# Designing a binder for the Halobacterial output domain-containing protein

The target is a Halobacterial output domain-containing protein from Natronoarchaeum.

Target sequence: MDIPPDAETVEIDLDTAVDVQILELVARVADRPVLELPALFDVVDSEALDVIVRDGIGITAMFEYADCMVHIDGTQIAVELLPG

Starting binder sequence, the first baseline: EEKIEKRIFKSSKDGKKLRFEQVSDNELVLYIYPNKRDVWYRFEILDDNTLKPIKSSTKSSMTLYFRQ

Predicted structure:
């Protein structure tokens, strides 16, 4: 499994909470205001996610959020819009 | 061909913030802050690189995978 080549990708900012960065990228990809997105905490525990991607080695997390597929590891976040 | 058990061992160097435990031939549990919090994720080992979510201590659902 790998990140799709057409996904929008950003480098993780180590000084910013991972949930903020996910929200901002998803809002851009889905062309929706952040305030109109569903609650991220209904889909993923952001504290646990942060531990997995920052303290794990070679682990990528993948989940569906706001009509997008989100991929995140220790270096980057990649988001693609899901069809349909 | 590297087996997923070896990748899991390499993925959490000292085990203080996250720790994987294999609970059967094809299932494992990830613990987050295993000494302080009871936050866990149970996964099915789908193939050599992919952990499919089964259940967790919260309602969160995510696939974990190792690239390459």
């Amino acid at each position: 499994m790998d990140i799709p080549p057409d996904a929008e990708t950003v480098e993780i900012d180590l000084d910013t909470a991972v949930d903020v960065q996910i929200l901002e990228l998803v809002a851009r990809v889905a062309d929706r205001p952040v305030l109109e997105l569903p609650a991220l905490f209904d889909v993923v525990d952001s504290e646990a996610l942060d531990v997995i991607v920052r303290d794990g080695i070679g682990i990528t997390a993948m989940f569906e959020y706001a009509d997008c597929m989100v991929h995140i590891d220790g270096t980057q976040i990649a988001v693609e819009l899901l069809p349909g | 061909e590297e087996k997923i058990e070896k990748r899991i061992f390499k993925s959490s160097k000292d085990g203080k913030k996250l720790r994987f435990e294999q609970v059967s031939d094809n299932e494992l549990v990830l613990y987050i802050y295993p000494n302080k919090r009871d936050v866990w994720y149970r996964f099915e080992i789908l193939d050599d690189n992919t952990l499919k979510p089964i259940k967790s201590s919260t309602k969160s659902s995510m696939t974990l995978y190792f690239r390459q």

The structures and binding changes described here are computed by a structure prediction model, and none has been measured in the lab.

## Helix 1 and the strands beside it

The first variant carries K10E, S11P, F20W and Y33N. In the baseline, binder K10 lies at the end of helix 1 and only grazes target I57. Its neighbor S11 makes a backbone hydrogen bond with I57 and rests on target I59. F20, on strand 1, also sits against I59, and Y33, in a loop, covers target V51. What follows for predicted binding is a large impairment. The model gives no reliable placement for the variant, so there are no new contacts to read. Proline restricts the backbone and may disturb the S11 region, but the four edits come together and none can be singled out.

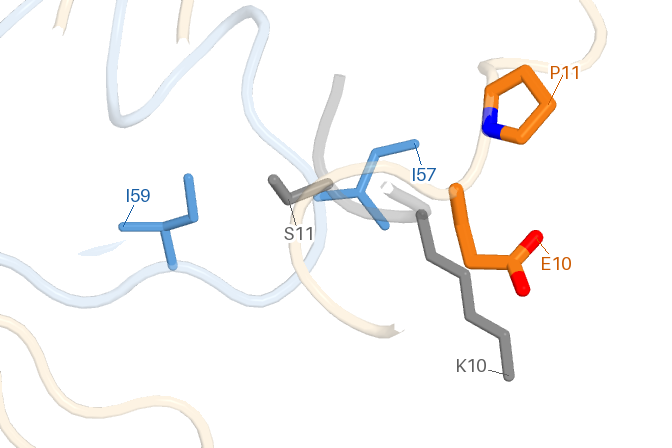
Close-up of S11P and K10E near target I57 and I59, with the variant laid onto the earlier design's pose; the old side chains are gray, the new ones orange and the target's residues blue. These views use one predicted model apiece and draw its polar contacts as dashes; the text counts only contacts that most of the models share.

## Strand 5 and the loops around it

The next variant has one edit, L64F. Binder L64 sits on strand 5, where its side chain lies against target I59 and A61. The L64F variant's predicted binding falls far short of the baseline. F64 keeps both contacts and adds target I52, but binder L30 and M62 each lose their hold on I52. A likely reason is size: the bulkier ring seems to take space that its neighbors were using.

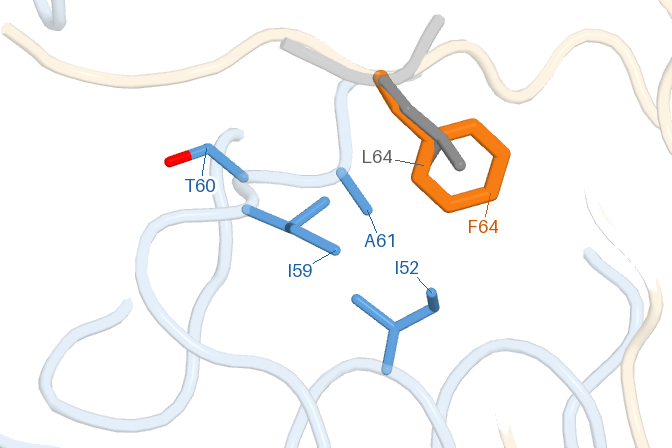
Close-up of L64F with target I52, I59, T60 and A61.

Next come R37Y, Y41R, T63Y and Y65H. Binder R37 has no steady contact with the target, while Y41 lies on target A48. T63 pairs with target M62 through the backbone and also rests on it. Y65 reaches target M1, T60, M62 and H71, with a backbone hydrogen bond to T60 and another hydrogen bond to H71. Flagging this set: probably looser than the baseline, by a plain margin. R41 gains a salt bridge with target D45, and Y63 keeps T63's contacts. H65 holds on to T60 and M62 but loses M1 and H71. The smaller ring at position 65 may cover less of the target, though the edits cannot be separated.

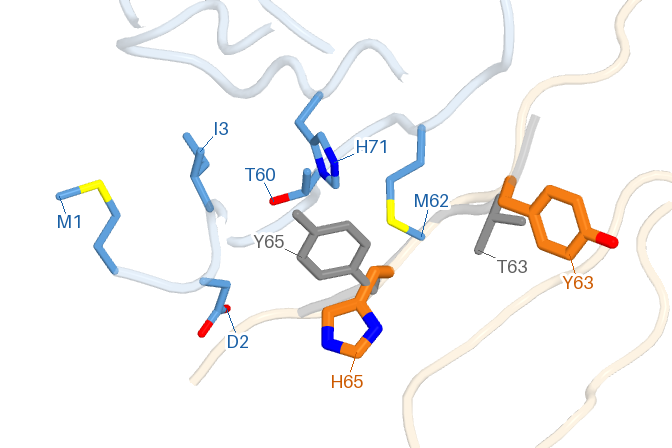
Close-up of Y65H and T63Y with target M1, D2, I3, T60, M62 and H71.

The following variant combines K17R, F20L, L64F and R67M. Binder K17 sits against target D55, F20 against I59, and L64 against I59 and A61, while R67 forms a salt bridge with target D73. The sequence containing these edits is predicted to bind the target much more loosely. R17 shifts to target V51, L20 has no steady contact, and F64 again reaches I52 as well as I59 and A61. M67 makes a backbone hydrogen bond with target G58, but methionine has no charge with which to keep the salt bridge to D73. How much each edit contributes is unknown.

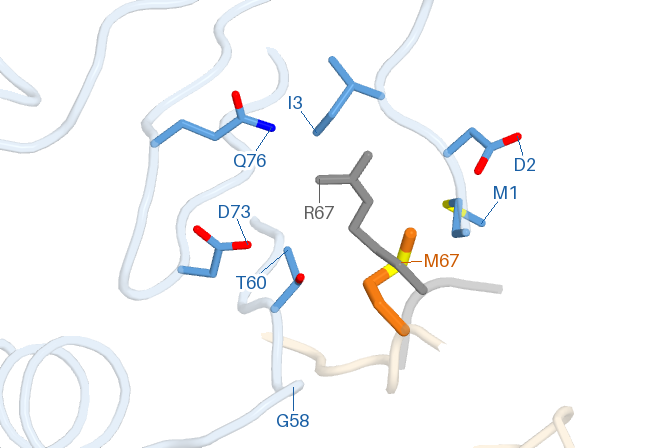
Close-up of R67M with target M1, D2, I3, G58, T60, D73 and Q76.

L64A tests the same strand 5 position with a small side chain. The baseline leucine still lies against target I59 and A61. Predicted binding affinity following L64A turns out much lower, and the model no longer places the binder reliably. Alanine offers far less hydrophobic surface than leucine, which probably leaves I59 and A61 poorly covered.

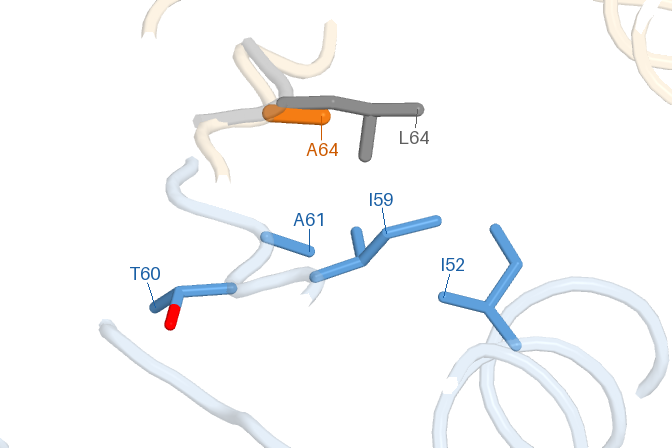
Close-up of L64A with target I52, I59, T60 and A61.

Y65A then removes most of the side chain that touches target M1, T60, M62 and H71. Log entry for Y65A: binder likely looser than the baseline, a plain loss. A65 keeps only the backbone hydrogen bond with target T60. Because this is a single edit, the loss can be traced to position 65, and the missing aromatic surface is the likely cause. Binder L30 also lets go of target I52.

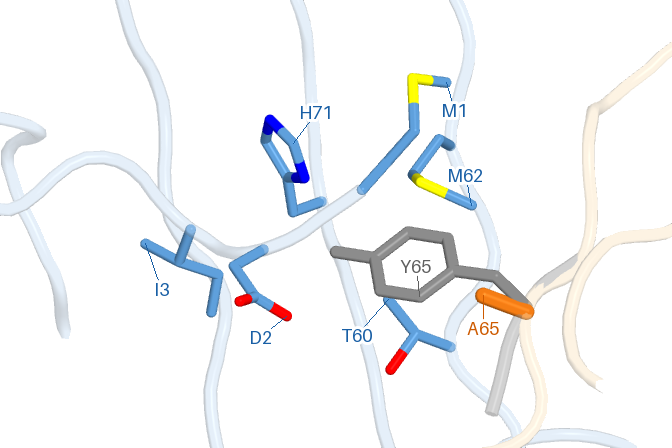
Close-up of Y65A with target M1, D2, I3, T60, M62 and H71.

## The end of helix 1

Here the binder is changed by S11W alone. S11 holds target I57 through its backbone and rests on I59. What follows for predicted binding is no net effect, and the baseline stays in place. W11 still covers I59 but loses the backbone hydrogen bond with I57. Around it, F20 leaves I59, Y33 trades V51 for a hydrogen bond to target E47, and S60 gains a hydrogen bond to the backbone of D45. These gains and losses may roughly cancel.

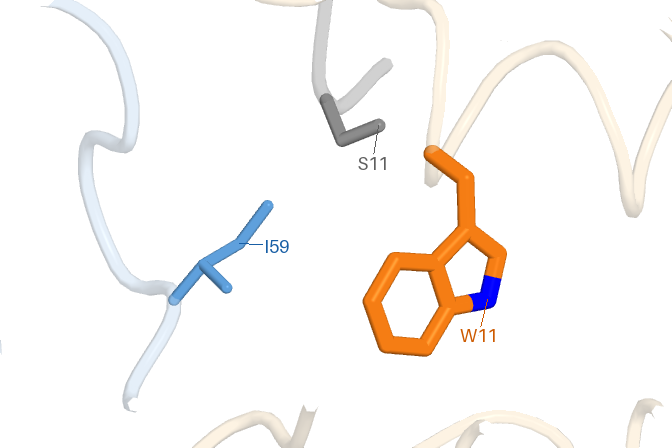
Close-up of S11W with target I59, with the old binder laid onto the new pose.

## The hydrophobic strands and strand 5

The next variant joins I32V, Y33M, L64V and Y65F. Binder I32, on strand 2, lies against target A48, V51 and I52, and Y33 covers V51. L64 and Y65 have the strand 5 contacts already described. This variant's predicted binding falls far below the baseline, with no reliable placement. Three of the edits trim side chains that touch the target, so lost surface is a plausible reason, but the set cannot be divided.

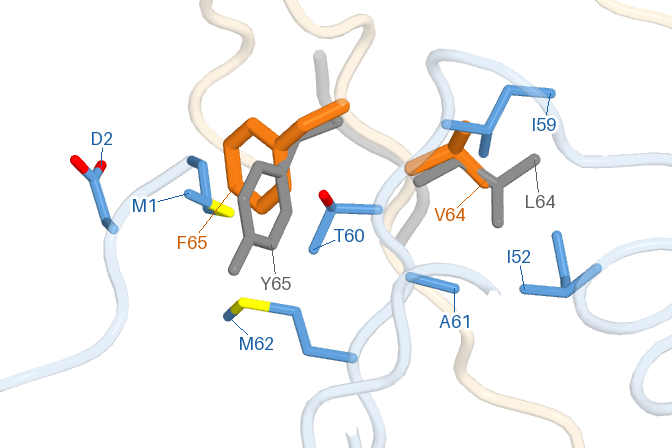
Close-up of Y65F and L64V with target M1, D2, I52, I59, T60, A61 and M62.

Next, G15N, L18F, Y65W and R67D are made together. Binder G15 is in a loop without steady target contact. L18, on strand 1, touches target V51 and D55. Y65 spans M1, T60, M62 and H71, and R67 pairs with D73. Flagging this set: probably tighter than the baseline, so it becomes the new baseline. F18 now reaches target V51, I52, D55, G56 and I59. W65 rests on M1 and keeps the backbone hydrogen bond with T60, while D67 gives up D73 for a backbone hydrogen bond and close contact with G58. The larger hydrophobic surface of F18 is a likely contributor, though no variant isolates it.

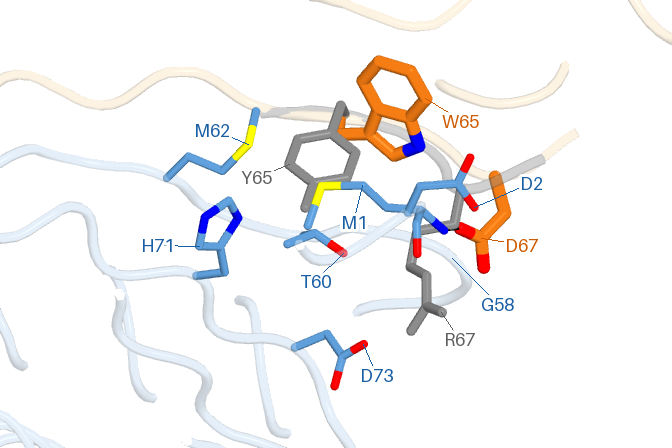
Close-up of Y65W and R67D with target M1, D2, G58, T60, M62, H71 and D73.

## The loop after strand 2

N35P is a single edit in a loop that has no steady target contact. The sequence containing N35P is predicted to bind the target more tightly, and it becomes the baseline. P35 does not touch the target either. Its neighbors do: P34 now lies against target E47, R37 forms a salt bridge with D45, and S60 gains a hydrogen bond to the backbone of D45. Binder Y41 and M62 lose contacts with A48 and I52. Proline stiffens a backbone, so the edit may work indirectly by steadying the loop.

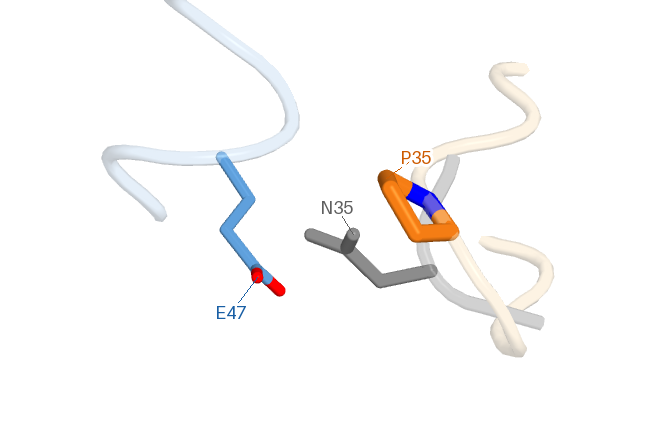
Close-up of N35P with target E47.

P34W follows in the same loop, replacing the proline that rests on target E47. Predicted binding affinity following P34W turns out much lower, and the placement is no longer reliable. Tryptophan is far bulkier and lacks proline's stiffness; either difference could upset the loop, but there are no dependable contacts to decide between them.

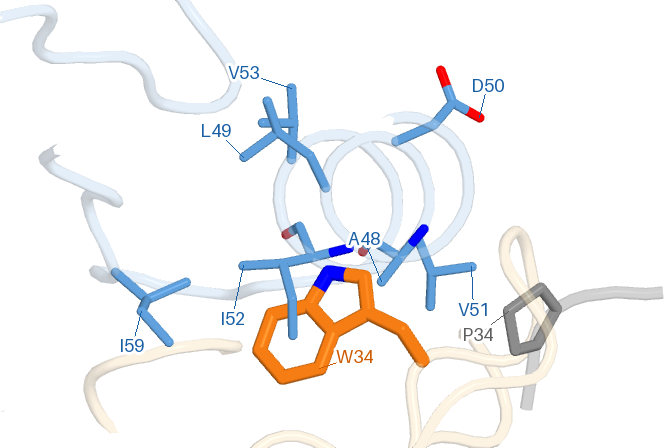
Close-up of P34W with target A48, L49, D50, V51, I52, V53 and I59, with the variant laid onto the earlier design's pose.

## From helix 1 across to strand 5

This variant carries K10M, K13F, F20M and W65Q. In the current baseline, binder K10 grazes target I57 and K13 lies against it, while F20 has only a light touch on I59. W65 covers target D2 and M62 and holds T60 through the backbone. Log entry for the set: binder likely much looser than the baseline. M10, F13 and M20 all lack steady contact, and S11 loses its backbone bond with I57. Q65 keeps T60 and M62 but not D2. Glutamine is polar and has no aromatic ring, which may weaken that patch, although the other edits could matter as much.

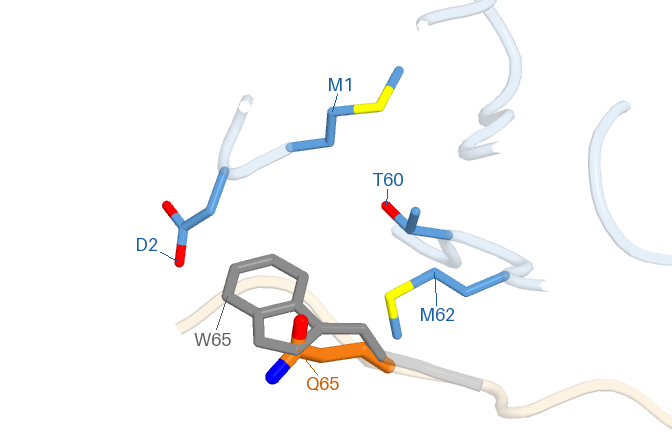
Close-up of W65Q with target M1, D2, T60 and M62.

The next set is I32K, L64F, W65Y and D67E. Binder I32 rests on target A48, V51 and I52, L64 on I59 and A61, and W65 on D2 and M62, while D67 pairs with G58 through its backbone. What follows for predicted binding is a large impairment, with no reliable placement. I32K puts a positive charge where a hydrophobic side chain meets hydrophobic residues, a likely problem, but its share of the loss is unknown.

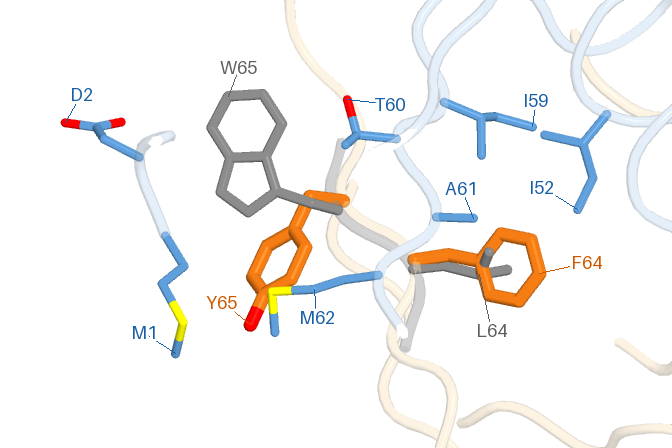
Close-up of W65Y and L64F with target M1, D2, I52, I59, T60, A61 and M62.

R37K, S61V, W65N and F66I come next. Binder R37 makes salt bridges with target D45 and E47, S61 pairs with V43 through its backbone, W65 covers D2 and M62, and F66 lies on I59. This variant's predicted binding falls far behind the baseline. K37 has no steady contact, V61 only brushes V43 and F63, and N65 keeps just the backbone bond with T60. I66 stays on I59. Small, polar N65 cannot replace tryptophan's surface, which may be part of the loss.

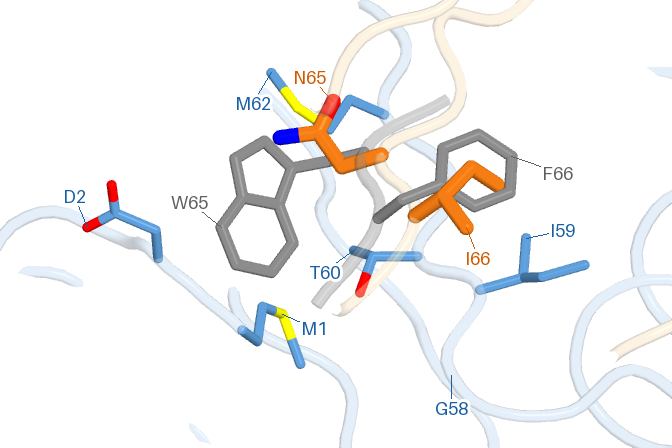
Close-up of W65N and F66I with target M1, D2, G58, I59, T60 and M62.

## Strands 1 and 2

L28G is a single edit on strand 2, at a residue with no steady target contact. Flagging L28G: probably much looser than the baseline. G28 does not touch the target either, but F18 loses V51, L30 loses I52 and L64 loses I59. Glycine has no side chain and makes the backbone more flexible, so the binder's own support for these residues probably weakens.

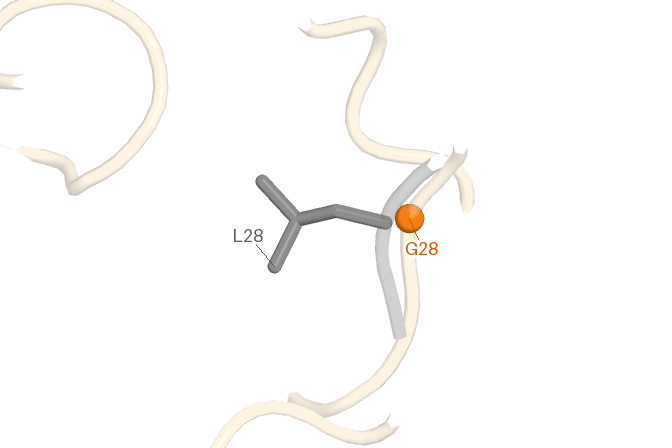
Close-up of L28G, with no target residue close enough to be drawn.

The last variant holds F18K, L30H, R37K and M62L. Binder F18 covers target V51, I52, D55 and G56, and L30 rests on I52. R37 bridges D45 and E47, while M62 only brushes the target. The sequence containing these edits is predicted to bind the target much more loosely, in a different pose. K18 pairs with D55, H30 moves to V51, and K37 and L62 have no steady contact. One new salt bridge probably does not repay the hydrophobic surface lost at position 18, though the edits are not separable.

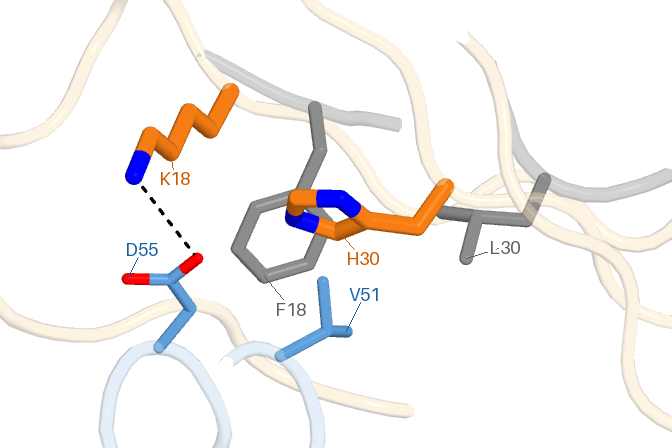
Close-up of F18K and L30H with target V51 and D55, with the old binder laid onto the new pose.

## The best design

The baseline set by N35P remains the best design, with much stronger predicted binding than the starting sequence. It carries G15N, L18F, N35P, Y65W and R67D.

Best binder sequence: EEKIEKRIFKSSKDNKKFRFEQVSDNELVLYIYPPKRDVWYRFEILDDNTLKPIKSSTKSSMTLWFDQ

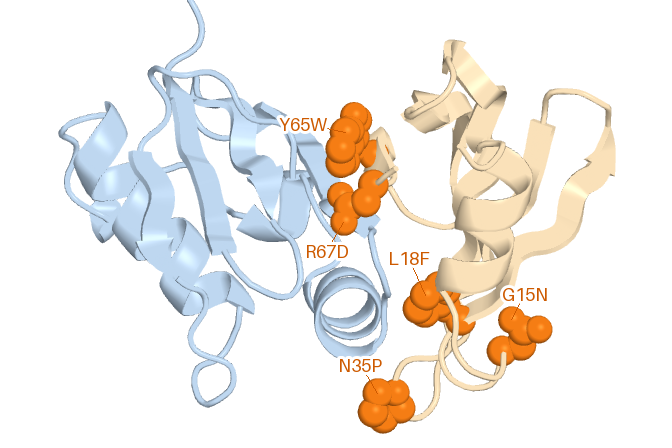
The whole final complex, with the target pale blue, the binder pale orange and the side chains that differ from the start shown as orange spheres.

## What this target wants from a binder

The predictions favor a hydrophobic core facing target A48, V51, I52, I59 and A61. Binder position 64 gives the clearest lesson: leucine suits it, while phenylalanine and alanine each cost a great deal on their own. Position 18 appears to favor phenylalanine, and positions 30 and 32 their original leucine and isoleucine, but those edits were tested only in company.

Position 65 calls for a broad aromatic side chain. Removing it from the starting design weakens predicted binding, and tryptophan is part of an improved set. Whether tryptophan itself beats tyrosine remains open.

At the acidic edge, target D45 and E47 favor arginine at binder position 37; lysine loses that contact both times it appears, always alongside other edits. Nearby, proline at 35 helps on its own and tryptophan at 34 hurts on its own, so the loop's shape seems to matter as much as its contacts. At position 67, aspartate pairs with G58 in the best design, but its separate value is untested.

What to avoid is swapping buried hydrophobic residues for charged or polar ones, overfilling position 64, and loosening strand 2. L28 never touches the target, yet the predictions favor keeping it. Position 11 is more tolerant, at least of tryptophan in the starting design.